The binder covers a mostly loop-built surface of the cupin fold metalloprotein WbuC from Bacteroidales. Several of its strands lie against the target's long C-terminal segment, while acidic side chains reach toward arginines nearer the target's N-terminus. All structures here are modelled, and every effect on binding is calculated from the predicted interface rather than measured.

Target: MIIDNIFIEALLEQATKSERRRANYDLRTSDNDLSQRMLNVLLPSTQIPIHRHKETTETVIVLSGRLIEVFYDENGKEYVRYDLCPADGRFGIQVPQGTWHTIIVSEPCIIFESKDGAYHPLNSDDVQVSVK

Starting minibinder, 64 residues: GRELRIVEISSKKRTADGRDYYVYIGYDVDDDDDRTEVVIVYYPDDDDDDDDDDLIYELYEVNV

Structure prediction before any mutation:
């Protein structure tokens, strides 16, 4: 398969038409693949809690649109954010293992994401809230 | 509404501005996609706070 603009536009259309407004394309070879890889559609309706991945480092490359990655300390306080937009020459980010983070989506965005370990559901201590 | 099956509850957490909260991890029992994880942030001590402040996230293998 080729990941080109035709493929990406189809994935975006799938997300827009779905009841859950979600679409991804799993690139793993099995559910136990130690190298998580996927294409993911992020829409302005996408809401992700502030969370961390205790055992994996994540790489995110933005293929289309734009995405803000926001990093937080252990107390839910933002300390940095990165505006990822390939049209502006900012293509991606490395989210180190254990980093508290979330995303802000202002327009449809399609990413490639990878983690250096098998998928595990979040534990309850891997989620926090911010303070305004 | 929908029916959720809770599989984990955090110990008490506290925001920097002093609100206590809990994190619940579960899944949606009515969802045909068994990969949908649900995360709930629940604020038990806010007596003037109702269910409207609780946050519910539907995650698909925790994107991003």
């Amino acid at each position: 398969m080729i990941i080109d603009n035709i493929f990406i536009e189809a994935l975006l259309e799938q997300a827009t038409k779905s009841e859950r407004r979600r679409a991804n394309y799993d690139l793993r070879t099995s559910d136990n693949d130690l190298s998580q890889r996927m294409l993911n559609v992020l829409l302005p309706s996408t809401q992700i809690p502030i969370h961390r991945h205790k055992e994996t480092t994540e790489t995110v490359i933005v293929l289309s649109g734009r995405l803000i990655e926001v990093f937080y300390d252990e107390n839910g306080k933002e300390y940095v954010r990165y505006d990822l937009c390939p049209a502006d020459g900012r293509f991606g980010i490395q989210v180190p293992q254990g980093t508290w983070h979330t995303i802000i989506v202002s327009e449809p965005c399609i990413i490639f994401e990878s983690k250096d370990g098998a998928y595990h559901p979040l534990n309850s201590d891997d989620v926090q809230v911010s303070v305004k | 509404g929908r029916e959720l099956r809770i599989v984990e509850i955090s110990s008490k957490k506290r925001t920097a501005d002093g609100r206590d909260y809990y994190v619940y991890i579960g899944y949606d029992v009515d969802d045909d996609d068994d990969r949908t994880e649900v995360v709930i942030v629940y604020y038990p001590d806010d007596d003037d706070d109702d269910d409207d402040d609780d946050l519910i996230y539907e995650l698909y293998e925790v994107n991003v």

At the outset, binder Glu8, Tyr21, Val23, Ile25, Glu37 and Val39 line the target segment from Pro121 to Val129. Binder Asp28, Asp31 and Glu58 pair with target Arg20, and Glu61 with target Arg28. Each variant is compared with the parent sequence, meaning the best design so far, and its changes are dropped unless they improve on it.

## I25L in strand 3

With I25L, predicted affinity decreases. Leucine lies against target Asn123 and Ser124 just as isoleucine does, but binder Asp28 loses its salt bridge to target Arg20, and Glu37 its hydrogen bond to the target's Leu122 backbone. Moving the side-chain branch may subtly alter how the sheet sits.

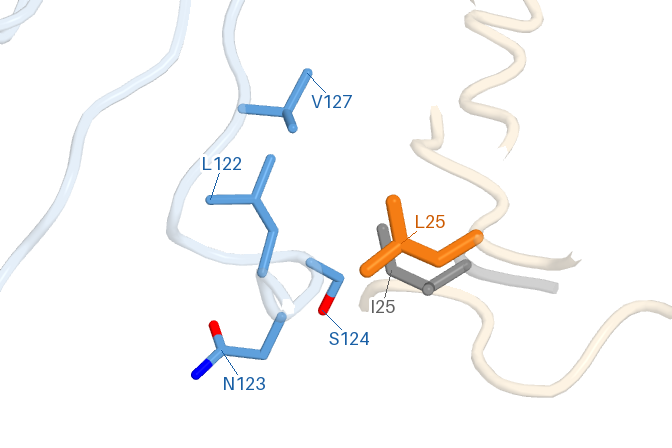
I25L beside target Leu122, Asn123, Ser124 and Val127, with the old side chain gray, the new one orange and target residues blue. Dashes in these pictures mark polar contacts in a single prediction; the text counts only contacts that most of the models share.

## S10H/D31W in the loops

S10H/D31W is strongly disfavored by the calculation. In the parent sequence, Ser10 touches target Ser124 and Asp31 pairs with target Arg20. The variant cannot be placed reliably, so either added bulk or the missing charge could be responsible.

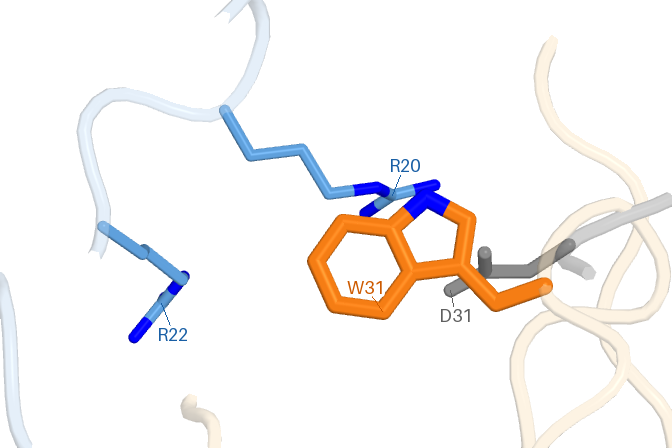
D31W, overlaid on the parent pose, near target Arg20 and Arg22.

## T15I/V62F in strands 2 and 5

T15I/V62F leaves computed binding essentially unchanged. Both original residues only graze the target, whereas Ile15 meets target Val129 and Phe62 rests against target Arg28, Gln36, Met38 and Tyr119. The contacts do not explain why this extra packing brings no benefit.

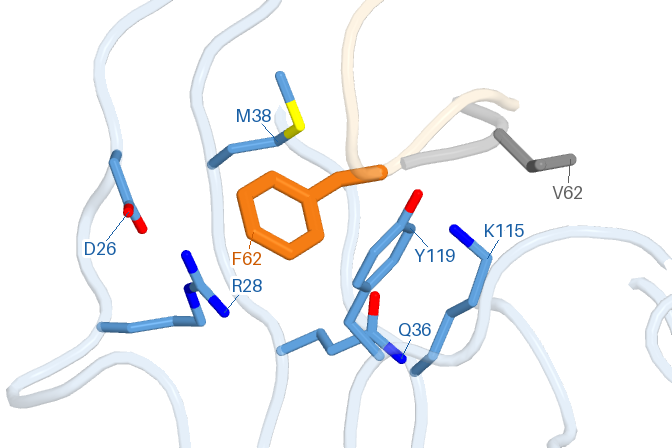
V62F near target Arg28, Gln36, Met38 and Tyr119, with the old binder overlaid on the new pose.

## V23Y/E61Y in strands 3 and 5

For V23Y/E61Y, predicted binding is much weaker. Val23 normally sits against target Ser124 and Val127, while Glu61 pairs with target Arg28 and touches Tyr119. No dependable pose emerges with the two tyrosines, and this variant cannot separate their effects.

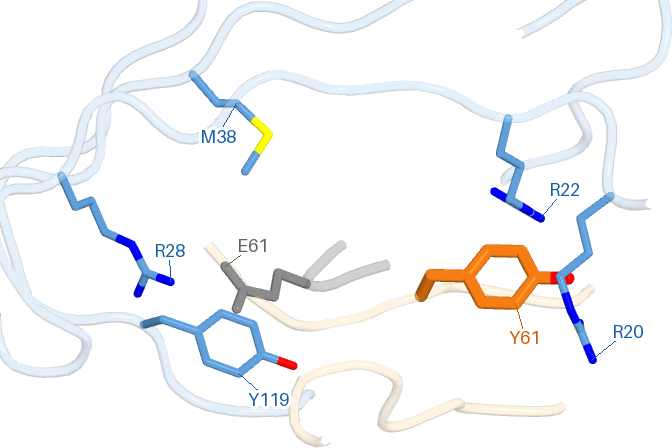
E61Y, overlaid on the parent pose, among target Arg20, Arg22, Arg28 and Tyr119.

## V23F in strand 3

V23F sends computed binding sharply down, again without a trustworthy pose. The space that valine fills against target Ser124 and Val127 is probably too tight for an aromatic ring, which could also account for the preceding result with tyrosine.

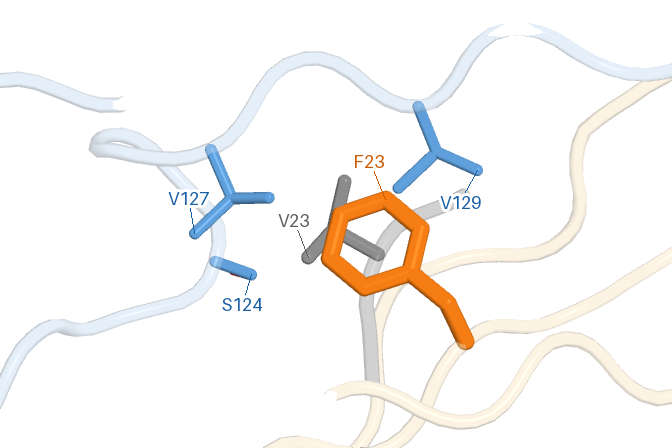
V23F beside target Ser124, Val127 and Val129.

## Y57F in strand 5

Y57F makes no appreciable difference to predicted affinity. Either ring covers target Gln47, Ile48 and Pro49, so the hydroxyl seems dispensable. Binder Val39 and Leu59 pick up contacts on the same patch, but the parent sequence stands.

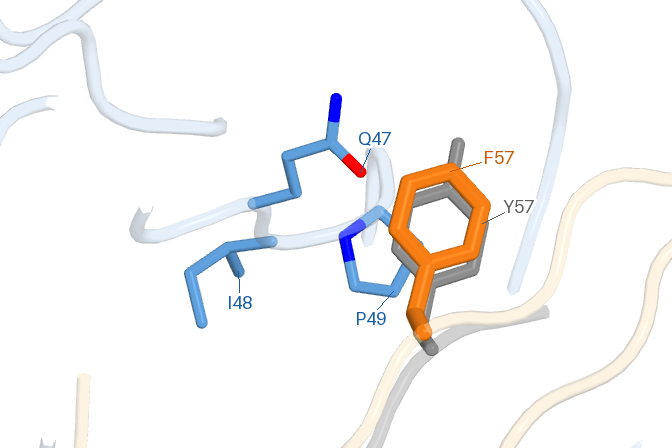
Y57F beside target Gln47, Ile48 and Pro49.

## D17N/I25V in a loop and strand 3

D17N/I25V is predicted to impair binding severely. Asp17 only brushes target Val131 in the parent sequence, while Ile25 presses on target Asn123 and Ser124. Shortening the isoleucine is a plausible cause, but with paired changes and an uncertain pose, Asn17 cannot be excluded.

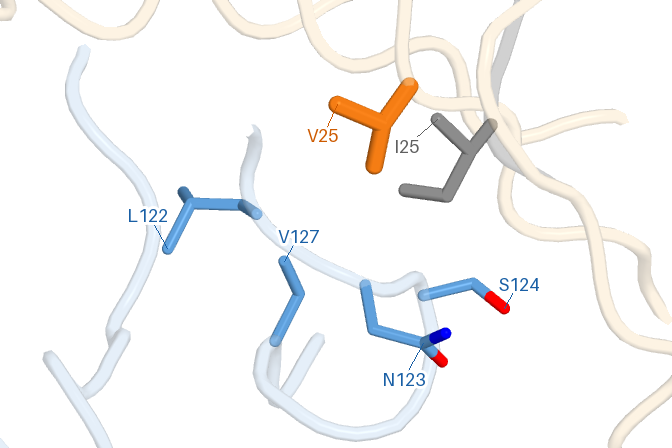
I25V beside target Leu122, Asn123, Ser124 and Val127.

## E61Y in strand 5

With E61Y alone, predicted affinity increases, and this variant becomes the parent sequence. Residue 61 gives up target Arg28 and Tyr119 to lie against Arg20, whose guanidinium group is a reasonable partner for an aromatic ring. The binder shifts: its Asp33 hydrogen-bonds to target Asn24 and its Arg35 reaches target Arg28 and Gln36, while its Val41 and Tyr57 lose some packing. This points to V23Y as the liability in the earlier pair.

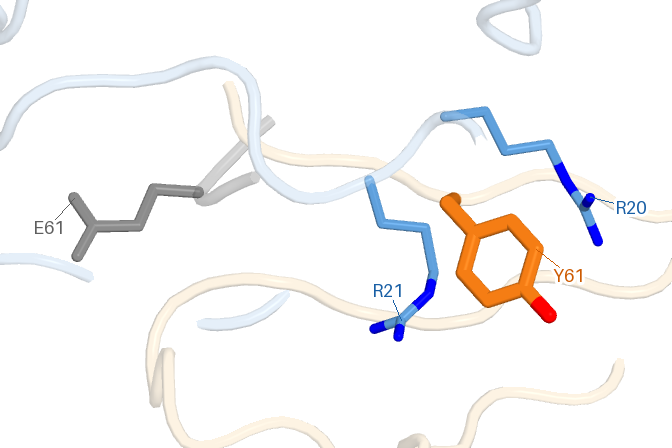
E61Y near target Arg20 and Arg21, with the old binder overlaid on the new pose.

## A16H/N63H in a loop and strand 5

Computed binding goes down steeply with A16H/N63H. His16 makes closer contact with target Val131 than alanine does, but His63 gives up the asparagine's packing against target Met38 and its backbone hydrogen bond to Asn40. The pose moves, and binder Glu8 lets go of target Asn123 and Ser124. New contacts, including a salt bridge from binder Lys12 to target Asp125, apparently cannot compensate; neither histidine can be singled out.

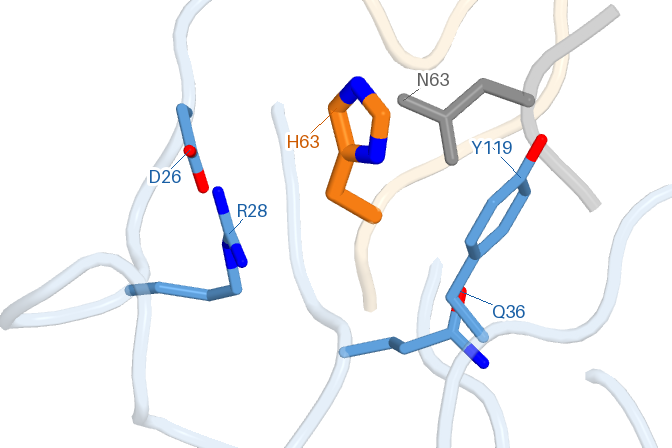
N63H near target Asp26, Arg28, Gln36 and Tyr119, with the old binder overlaid on the new pose.

## Y61N in strand 5

Y61N is disfavored by the calculation. Asparagine touches target Tyr119 instead of Arg20, the binder shifts, and its Asp33 and Arg35 lose the contacts gained with tyrosine. Like glutamate, asparagine lacks the ring that seems to support that arrangement.

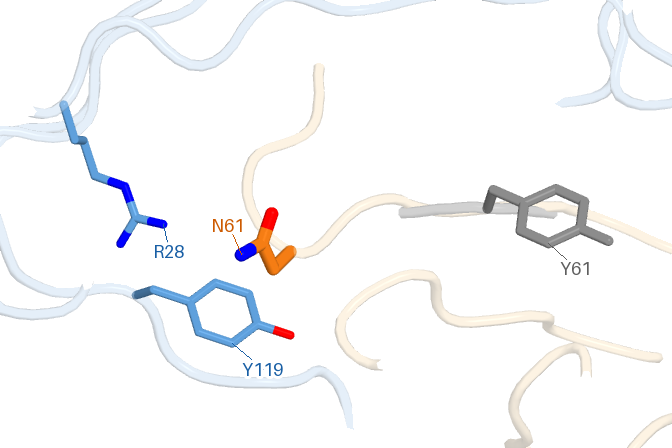
Y61N near target Arg28 and Tyr119, with the old binder overlaid on the new pose.

## V64Q at the C-terminus

V64Q is predicted to improve binding and is carried forward. Valine touches target His53 and makes a backbone hydrogen bond to Lys115. Glutamine trades that bond for hydrogen bonds to target His53 and the His120 backbone, and extends the packing to Tyr119 and Leu122. A longer side chain with an amide tip appears to suit this partly polar site.

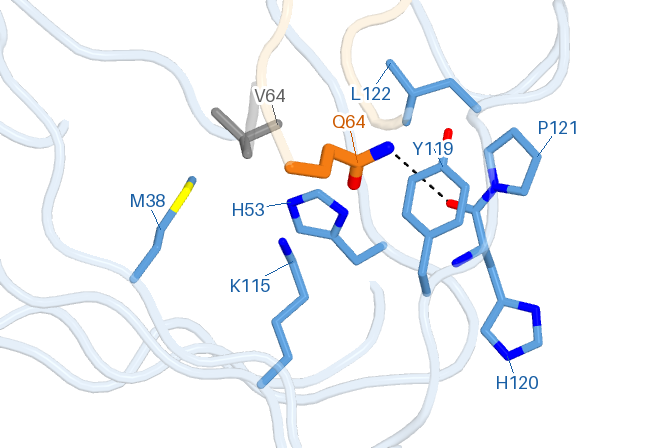
V64Q among target His53, Lys115, Tyr119, His120 and Leu122.

## Y21F/D30E in strand 3 and a loop

Predicted binding is weaker for Y21F/D30E. Phe21 keeps the tyrosine's contact with target Val129 but loses Gln128, and Glu30 finds no steady partner where aspartate skims target Arg20. Binder Gln64 also stops packing against target His53. The tyrosine hydroxyl may matter, though it is not tested alone.

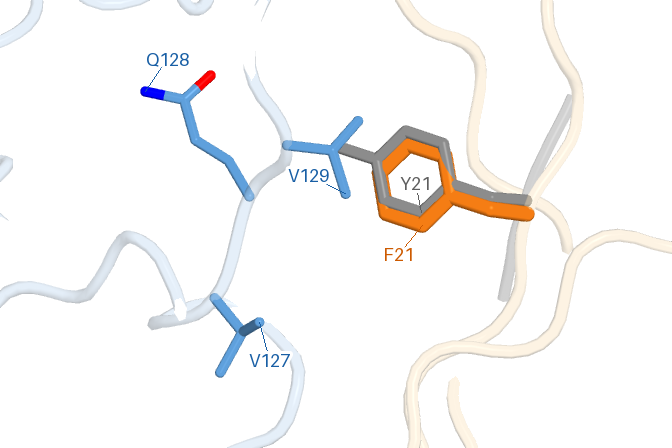
Y21F beside target Val127, Gln128 and Val129.

## E37N in strand 4

E37N decreases predicted affinity. Glutamate hydrogen-bonds to target Tyr119 and lies against both that ring and Pro121. Asparagine replaces these with a hydrogen bond to the target's Leu122 backbone, and binder Arg35, Asn63 and Gln64 also lose contacts. The side chain is probably too short to maintain the packing.

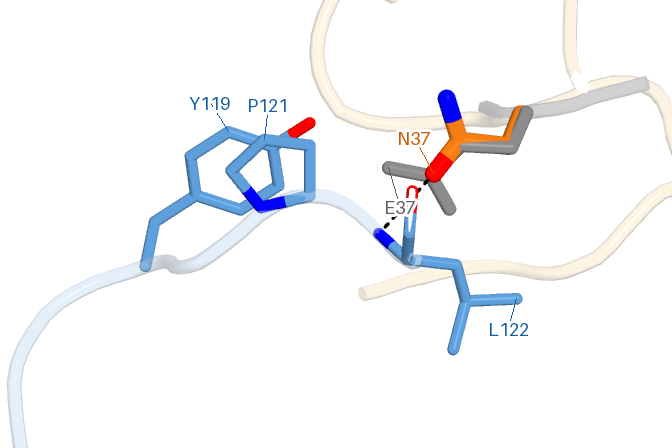
E37N beside target Tyr119, Pro121 and Leu122.

## D30S/D34S in an acidic loop

The calculation disfavors D30S/D34S. These aspartates make only glancing contact, with target Arg20 and Tyr119 respectively, and the serines do no more. The effect may be indirect: within the same binder loop, Asp31 loses a salt bridge to target Arg22 and Asp33 its hydrogen bond to target Asn24. Less negative charge near the arginines could also contribute.

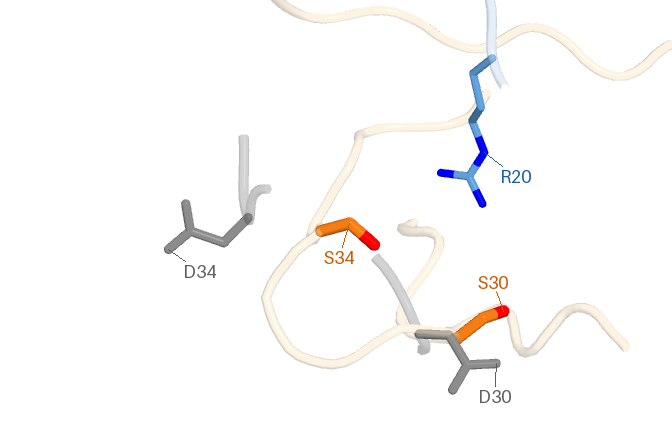
D30S/D34S with target Arg20, the old binder overlaid on the new pose.

## E37Q/V41I in strand 4

With E37Q/V41I, computed binding goes up, and both changes enter the parent sequence. Gln37 leaves target Tyr119 and bonds to the Leu122 backbone, as asparagine does, but also lies against Pro121 and Leu122. Ile41 settles onto target Val127 and Val129, which the smaller valine hardly reaches. Both the amide's reach and the extra hydrophobic bulk could help, and their shares are unknown.

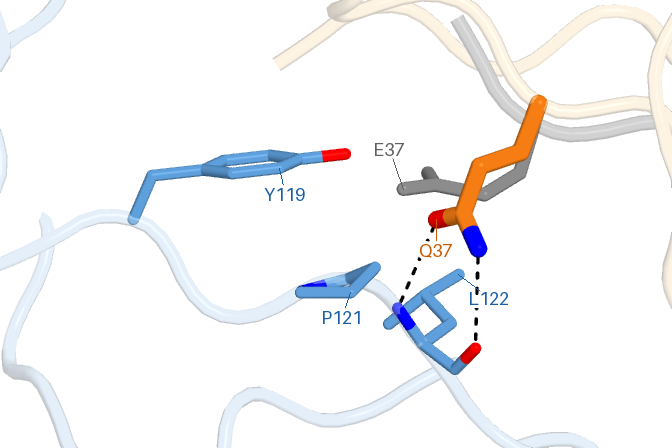
E37Q beside target Tyr119, Pro121 and Leu122.

## I25N/Q64Y in strand 3 and the C-terminus

I25N/Q64Y brings a large decrease in predicted affinity. Polar Asn25 nearly loses touch with target Asn123 and Ser124. Tyr64 hydrogen-bonds to target Tyr119 and lies along Tyr119 to Pro121, but forfeits glutamine's bonds to His53 and the His120 backbone. Either loss could underlie the result.

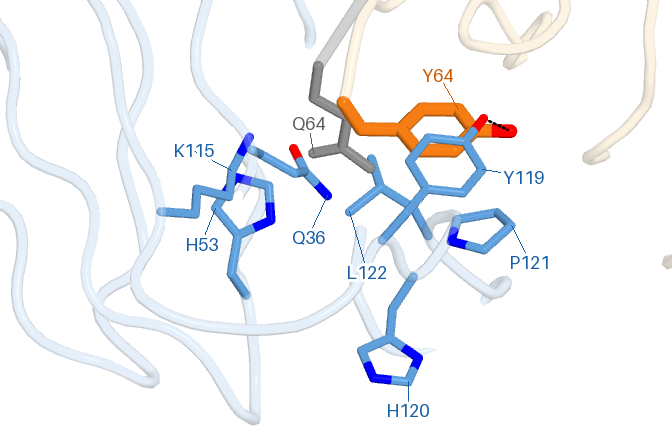
Q64Y among target His53, Tyr119, His120 and Pro121.

## E8D in strand 1

After E8D, predicted binding is about the same, so glutamate stays. Aspartate no longer packs against target Asn123 and Ser124 but still hydrogen-bonds to the serine's side chain and backbone, and binder Ser10 adds a backbone bond there. The polar contacts may be what counts at this position.

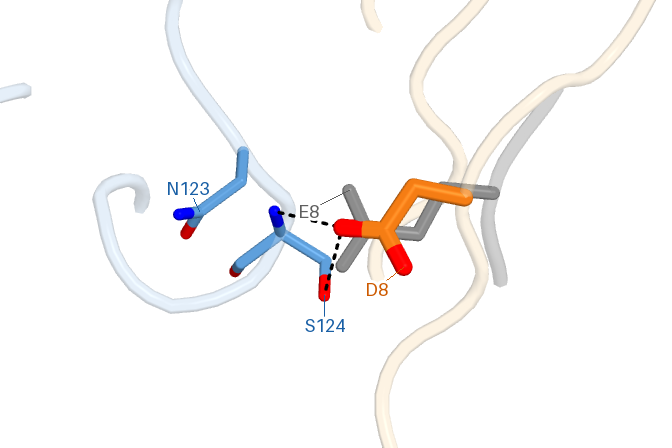
E8D beside target Asn123 and Ser124.

## What this target wants

The best design combines E37Q/V41I/E61Y/V64Q. Its interface is modelled with confidence, and its predicted binding is far stronger than that of the starting design.

Final sequence: GRELRIVEISSKKRTADGRDYYVYIGYDVDDDDDRTQVVIIYYPDDDDDDDDDDLIYELYYVNQ

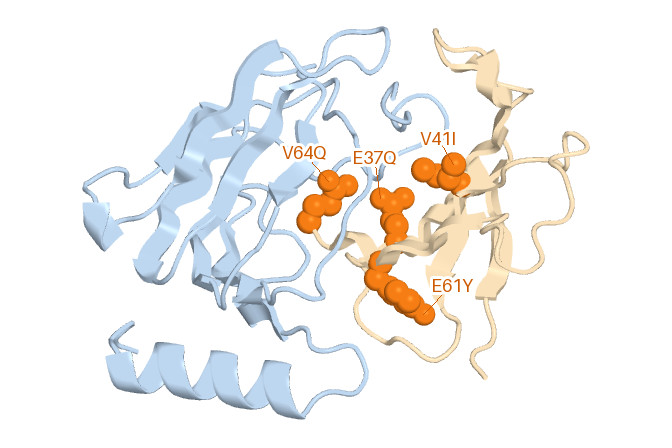
The final complex, with the target pale blue, the binder pale orange and side chains that differ from the start as orange spheres.

The predictions favor a closely fitted hydrophobic face along the target's Asn123 to Val129, supplied by binder Tyr21, Val23, Ile25, Val39 and Ile41. Beside it, either acidic residue at binder position 8 can hydrogen-bond to target Ser124. They also favor tyrosine at 61 against target Arg20, and glutamine at 64 bonding to target His53 and the His120 backbone. Glutamine at 37, reaching target Pro121 and Leu122, is favored together with Ile41, as is an aspartate-rich loop near the target's arginines.

The calculations argue against an aromatic ring at binder position 23, asparagine at 37 or 61, and removing charge from that loop. Every variant replacing Ile25 is disfavored too, although only leucine is tested alone. Extra contact by itself, as in T15I/V62F, does not ensure stronger predicted binding.